The target is the DNA mimic protein DMP19 C-terminal domain-containing protein from Pseudomonadota.

Target sequence: MKGAGWTLDALSDEDQQLVALWRMEADINNGGFMQFQCNWGDPTCQLALRALQAMGAMQTHAILAGMRGLLDRLEDDPAIEELADLYDALSEDEQQALEAFEDAYFERPEDLARLGLLHFGAERL

Starting nanobody, numbered sequentially along the chain: QVQLVESGGGLVQAGGSLRLSCTASGRTSGIDEMAWFRQAPGKERDRVSAIWTVVGATWYHDSVKGRFTISRDNAKNTVYLQMNSLKPEDTAVYYCAARDGLEPGSYGSMDYWGQGTQVTVSS

Predicted starting complex, target first:
Amino acid sequence: MKGAGWTLDALSDEDQQLVALWRMEADINNGGFMQFQCNWGDPTCQLALRALQAMGAMQTHAILAGMRGLLDRLEDDPAIEELADLYDALSEDEQQALEAFEDAYFERPEDLARLGLLHFGAERL
Amino acid sequence: QVQLVESGGGLVQAGGSLRLSCTASGRTSGIDEMAWFRQAPGKERDRVSAIWTVVGATWYHDSVKGRFTISRDNAKNTVYLQMNSLKPEDTAVYYCAARDGLEPGSYGSMDYWGQGTQVTVSS
């Protein structure tokens, strides 16, 4: 479900950022960055990047930005409609880079739950 | 702003080697990718190689894999492209480019570009 993040438009920017962070965590933990990107698209990824920066999660921000950067070559490819298509479109170098980025993500350089609470407030999380 | 300056281009015989350099200056702390592109006359600009600075992973276009090596010297804010076994089809203007991960834009966008350095490979 690529690009399905348009339903967020009714939310405040801060609430959009919270939803994007939740989607990021749920999908990367379940099926990696490609699942996150395939399900929600680049607009949700960019919202998550803004949220990570606003929270001060700069190591996680750099990792997510790097994984997003792997897609630079694949922009606007109409043949990519599902997760298997997206992963198979990456070169061997890009797949290895993605693995390195995901390893770095799963080392959990920041406590995102704590940072989210501090920045967005407890009642929102 | 970031400024990128390339150097190291020139004329070389087929089979020879060149090393390109790209030095970044300005607000470089957000740079999370540096890449080399090339453009031959009448052709589109093509991505040649990239380095993702956070994890050190590298990427190479199939046409240069095994012949070109990208590397980075963080102390000098400099990225290199070692080009070995050069062929006439490698003749192009080579551009350094960088992406600022703090200001993400559209896919495929590099935020900063150098002016380019000419590489000419004679047979």

All structures and binding effects described here are computed by a structure prediction model, and none is measured in a laboratory.

## Trial 1

What does P104S, in the binder's CDR3, do?

Predicted binding is weaker. Pro104 rests against the target's Leu49, and with serine the nanobody cannot be placed reliably. A small polar side chain probably suits this hydrophobic spot poorly.

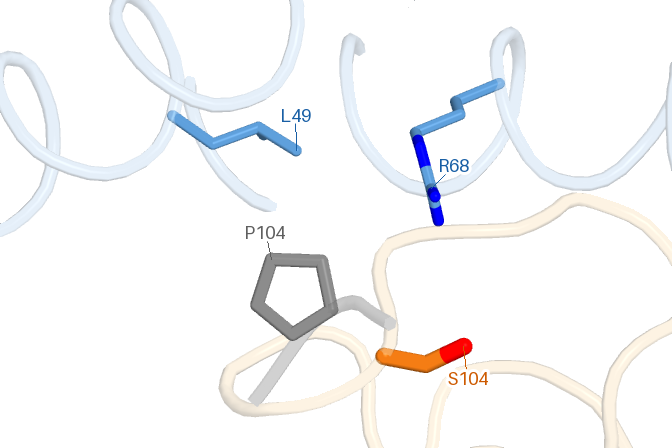
P104S is overlaid on the earlier pose near Leu49 and Arg68, with the old side chain gray, the new one orange and target residues blue. Only one of the repeated predictions is pictured each time, with dashes for its possible hydrogen bonds; the text counts only contacts that most of the models share.

## Trial 2

How does V55N/R99H/G105Q fare?

Computed binding goes down. Originally, Val55 in CDR2 meets target Ala100 and Phe101. In CDR3, Arg99 hydrogen-bonds to the backbone of target Ala65, and the Gly105 backbone to target Arg68. The variant has no dependable pose, and no single edit can be blamed.

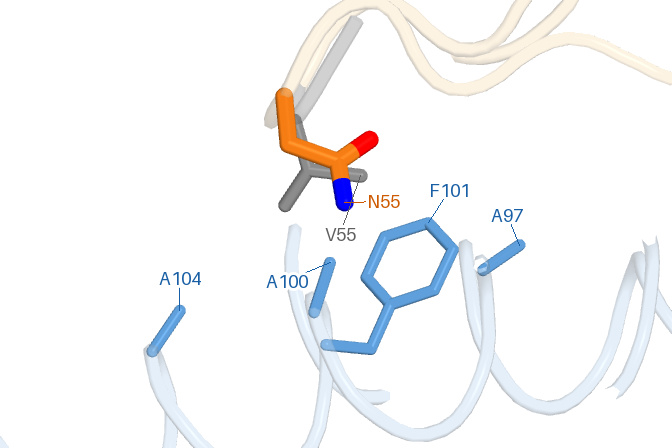
V55N is overlaid on the earlier pose beside target Ala97, Ala100, Phe101 and Ala104.

## Trial 3

What follows from G108F in CDR3?

It is predicted to diminish binding. The Gly108 backbone hydrogen-bonds to target Asp72 and Glu75. A bulky ring may hinder that close approach, though the new contacts are too uncertain to tell.

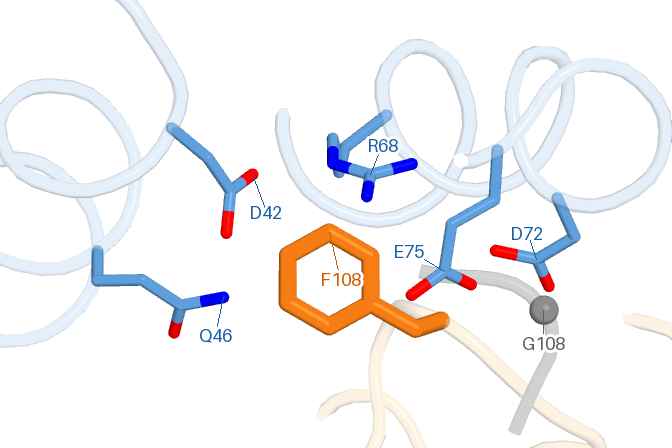
G108F appears with target Asp42, Gln46, Arg68, Asp72 and Glu75.

## Trial 4

What is the effect of W52Y/R99Y/Y107L?

Predicted binding is weaker, with no trustworthy placement. Beforehand, Trp52 in CDR2 lies against target Leu70, Ala97 and Phe101, while Tyr107 in CDR3 hydrogen-bonds to target Gln37 and Asp42. Leucine cannot form those bonds, but its effect is entangled with the smaller ring at 52 and the loss of Arg99.

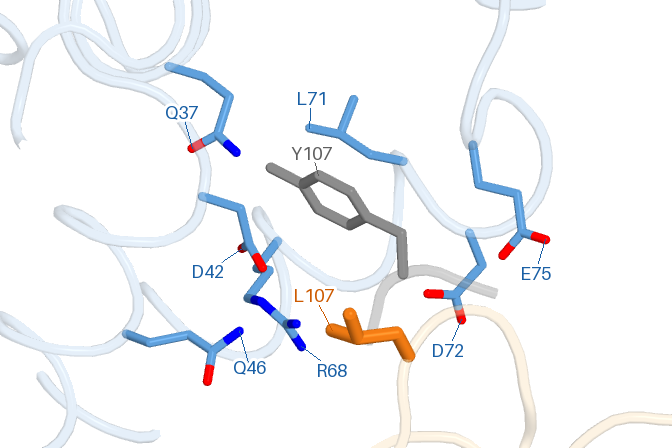
Y107L is laid onto the earlier pose among target Gln37, Asp42, Arg68 and Leu71.

## Trial 5

How does CDR3 respond to R99D/P104S/Y107D?

Computed binding goes down, and the pose is unresolved. P104S is already unfavorable alone. The aspartates may also be repelled by target Asp42, Asp72 and Glu75, which surround this loop, but the trial cannot establish that.

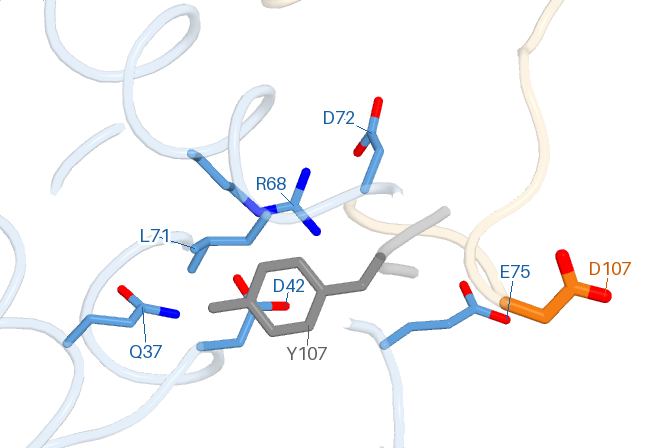
Y107D is laid onto the earlier pose near target Asp42, Arg68, Asp72 and Glu75.

## Trial 6

What happens with D32H/V55L/T58V, spanning CDR1 and CDR2?

The combination is predicted to diminish binding. Asp32 only grazes target Ala65 and Gly66, and Thr58 brushes target Asp93. Leucine might fit against target Ala100 and Phe101 less well than Val55, but without a reliable pose the cause stays open.

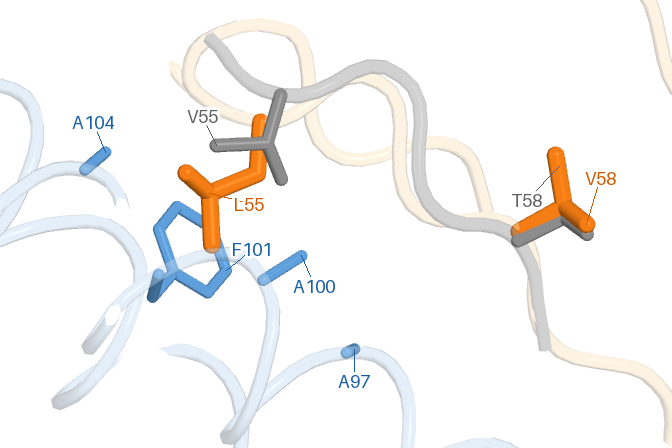
V55L/T58V is superimposed on the earlier pose with target Ala97, Ala100, Phe101 and Ala104.

## Trial 7

Where does G105D/S106N/G108V take the design?

Predicted binding is weaker, and no convincing complex emerges. Ser106 has no lasting target contact, whereas both CDR3 glycines make backbone hydrogen bonds to the target. Giving them side chains may disturb the loop shape behind those bonds.

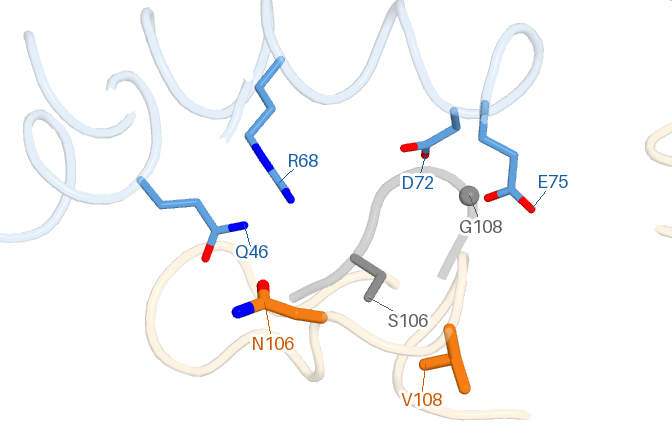
S106N/G108V is superimposed on the earlier pose with target Gln46, Arg68, Asp72 and Glu75.

## Trial 8

What does D32T in CDR1 do?

Computed binding goes up, and this variant replaces the starting nanobody as the best design so far. Thr32 brushes target Ala62 as well as Ala65 and Gly66, contacts too light to explain much.

Elsewhere, two like-charge pairings disappear: binder Glu33 with target Asp72, and binder Arg99 with target Arg68. Reduced repulsion may contribute, although Tyr107 also loses its hydrogen bond to target Gln37.

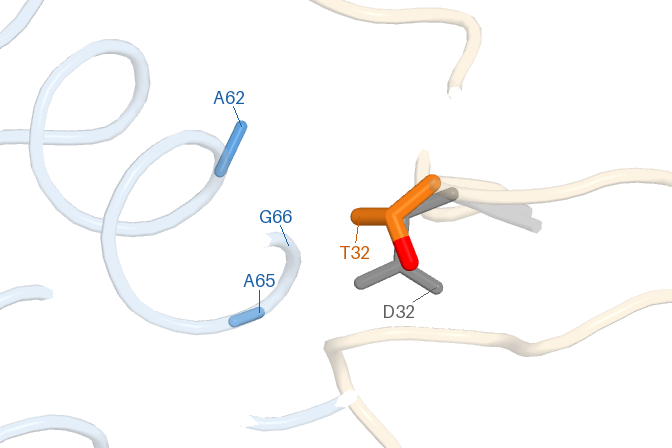
D32T is shown beside target Ala62, Ala65 and Gly66.

## Trial 9

With Thr32 in place, how does Y107E fare?

Predicted binding is much weaker. Tyr107 hydrogen-bonds to target Asp42 and lies against Arg68 and Glu75, while the glutamate variant finds no reliable pose. Losing the ring and bringing negative charge into a mostly acidic patch are both plausible causes.

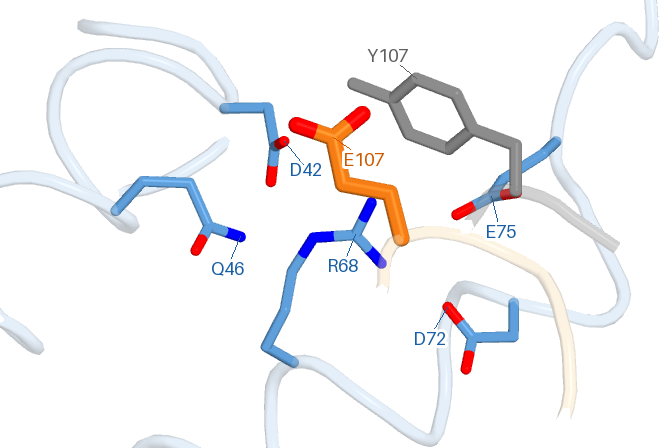
Y107E is overlaid on the earlier pose near target Asp42, Arg68, Asp72 and Glu75.

## Trial 10

What comes of W52F/Y107K/G108H?

Computed binding goes down sharply, leaving the pose uncertain. The edits shrink the ring facing target Leu70, Ala97 and Phe101, remove the tyrosine bonded to target Asp42, and replace the glycine bonded to target Glu75. The last echoes G108F, but none is isolated here.

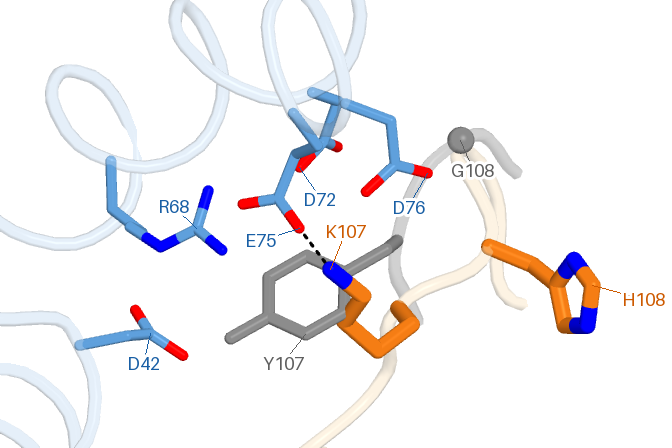
Y107K/G108H appears with target Asp42, Arg68, Asp72, Glu75 and Asp76.

## Trial 11

What is the result of P104I?

It is predicted to boost binding and joins D32T in the best design so far. Just before this edit, Pro104 only skims target Gln46, whereas Ile104 settles against both Gln46 and Leu49. Together with the serine result, this suggests that the site rewards nonpolar bulk.

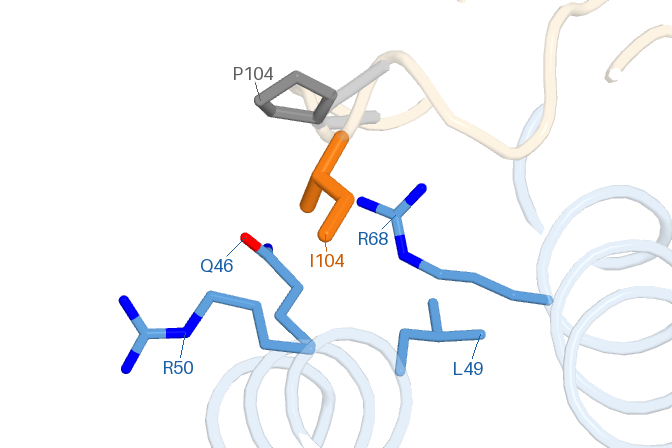
P104I is shown with target Gln46, Leu49, Arg50 and Arg68.

## Trial 12

How does L102F in CDR3 affect the design?

Predicted binding is about the same, so the edit is set aside. Leu102 lightly touches target Gln53, Met58 and His61, and phenylalanine presses more fully against them. Closer contact brings no clear gain here.

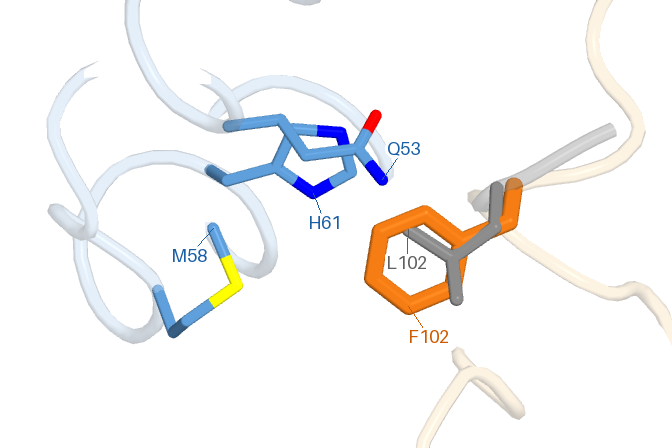
L102F is shown beside target Gln53, Met58 and His61.

## Trial 13

What about W52Y/L102F/Y107R?

Predicted binding is stronger, and all three edits enter the best design so far. Tyr52 keeps tryptophan's contacts with target Leu70, Ala97 and Phe101 but loses Glu94. Phe102 again meets target Gln53, Met58 and His61. Arg107 gives up tyrosine's hydrogen bonds to target Gln37 and Asp42, still leans on Asp42, and forms a salt bridge with target Asp72, despite the target's positive Arg68 nearby.

That bridge is a plausible benefit. Since L102F alone changes little, the gain probably involves W52Y, Y107R or the combination, but their shares are unknown.

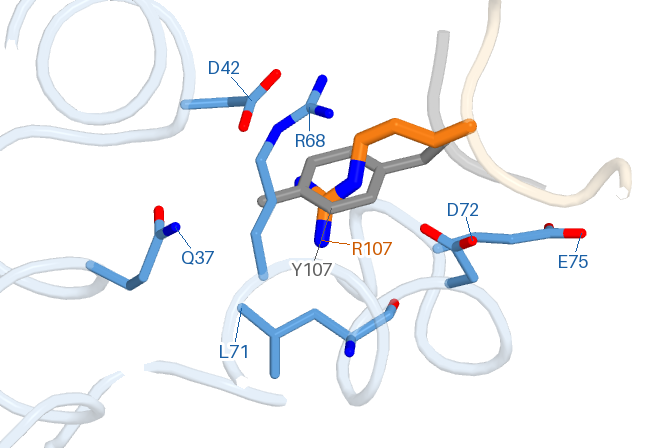
Y107R appears among target Gln37, Asp42, Arg68, Asp72 and Glu75.

## Trial 14

What does M34I in CDR1 do?

Computed binding is essentially unchanged, and Met34 stays. Neither side chain makes a persistent target contact, which fits the outcome.

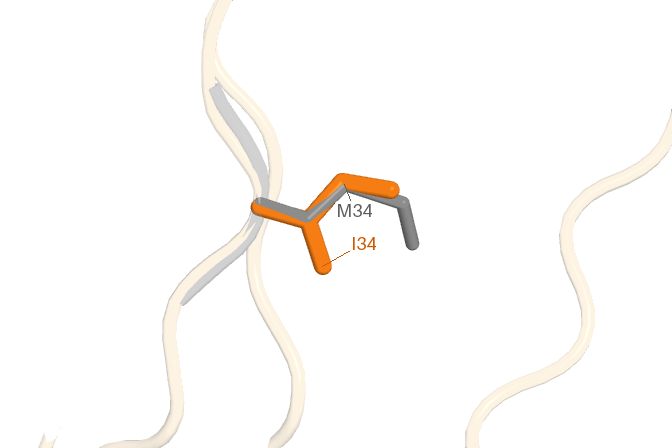
M34I is shown with no target residue close enough to draw.

## Trial 15

How does E103N in CDR3 turn out?

Predicted binding holds roughly level, so Glu103 remains. Its glancing contact with target Arg68 disappears with asparagine, as does the packing of binder Arg99 against target Gly69. Neither appears decisive.

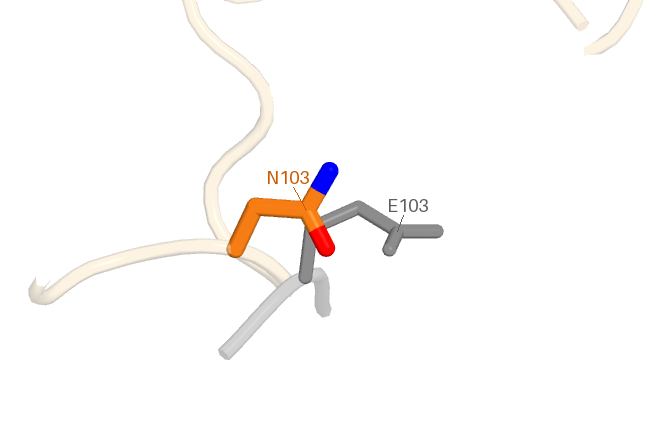
E103N is shown without any target residue in drawing range.

## The resulting design

The overall best design carries D32T/W52Y/L102F/P104I/Y107R. Its predicted binding is much stronger than the starting nanobody's, and its interface is modelled with moderate confidence.

Final sequence: QVQLVESGGGLVQAGGSLRLSCTASGRTSGITEMAWFRQAPGKERDRVSAIYTVVGATWYHDSVKGRFTISRDNAKNTVYLQMNSLKPEDTAVYYCAARDGFEIGSRGSMDYWGQGTQVTVSS

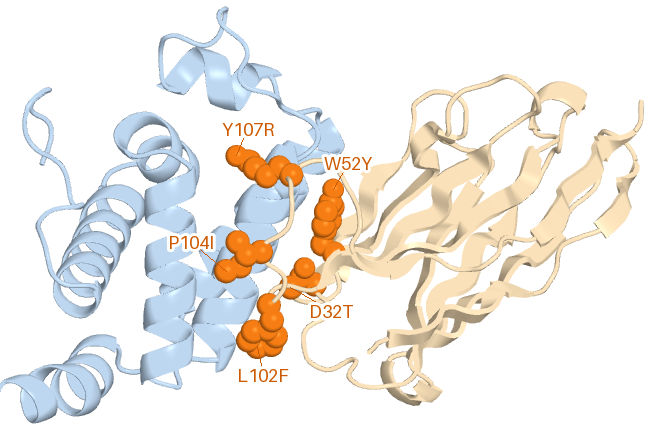
The whole complex shows the target in pale blue and the binder in pale orange, with side chains that differ from the start as orange spheres.

## What this target wants

In CDR2, the predictions favor an aromatic residue at 52, with small nonpolar Val54, Val55 and Ala57, covering the target's helical surface around Leu70, Ala97 and Phe101. Nearby, binder Trp59 hydrogen-bonds to target Ser91, while the framework holds target Asp93 through the Tyr60 backbone and a Lys65 salt bridge. These contacts appear in both the starting and final designs, but none is tested individually.

In CDR3, the predictions favor a hydrophobic side chain such as isoleucine at 104, facing target Gln46. The preferred design also pairs Arg99 and Arg107 with target Asp72, while position 102 accepts leucine or phenylalanine. In CDR1, threonine is favored over aspartate at 32.

The predictions argue against serine at binder position 104, acidic residues at 107 and replacing Gly108. Keeping Val55, Arg99 and Gly105 also looks prudent, though that evidence comes only from combined edits.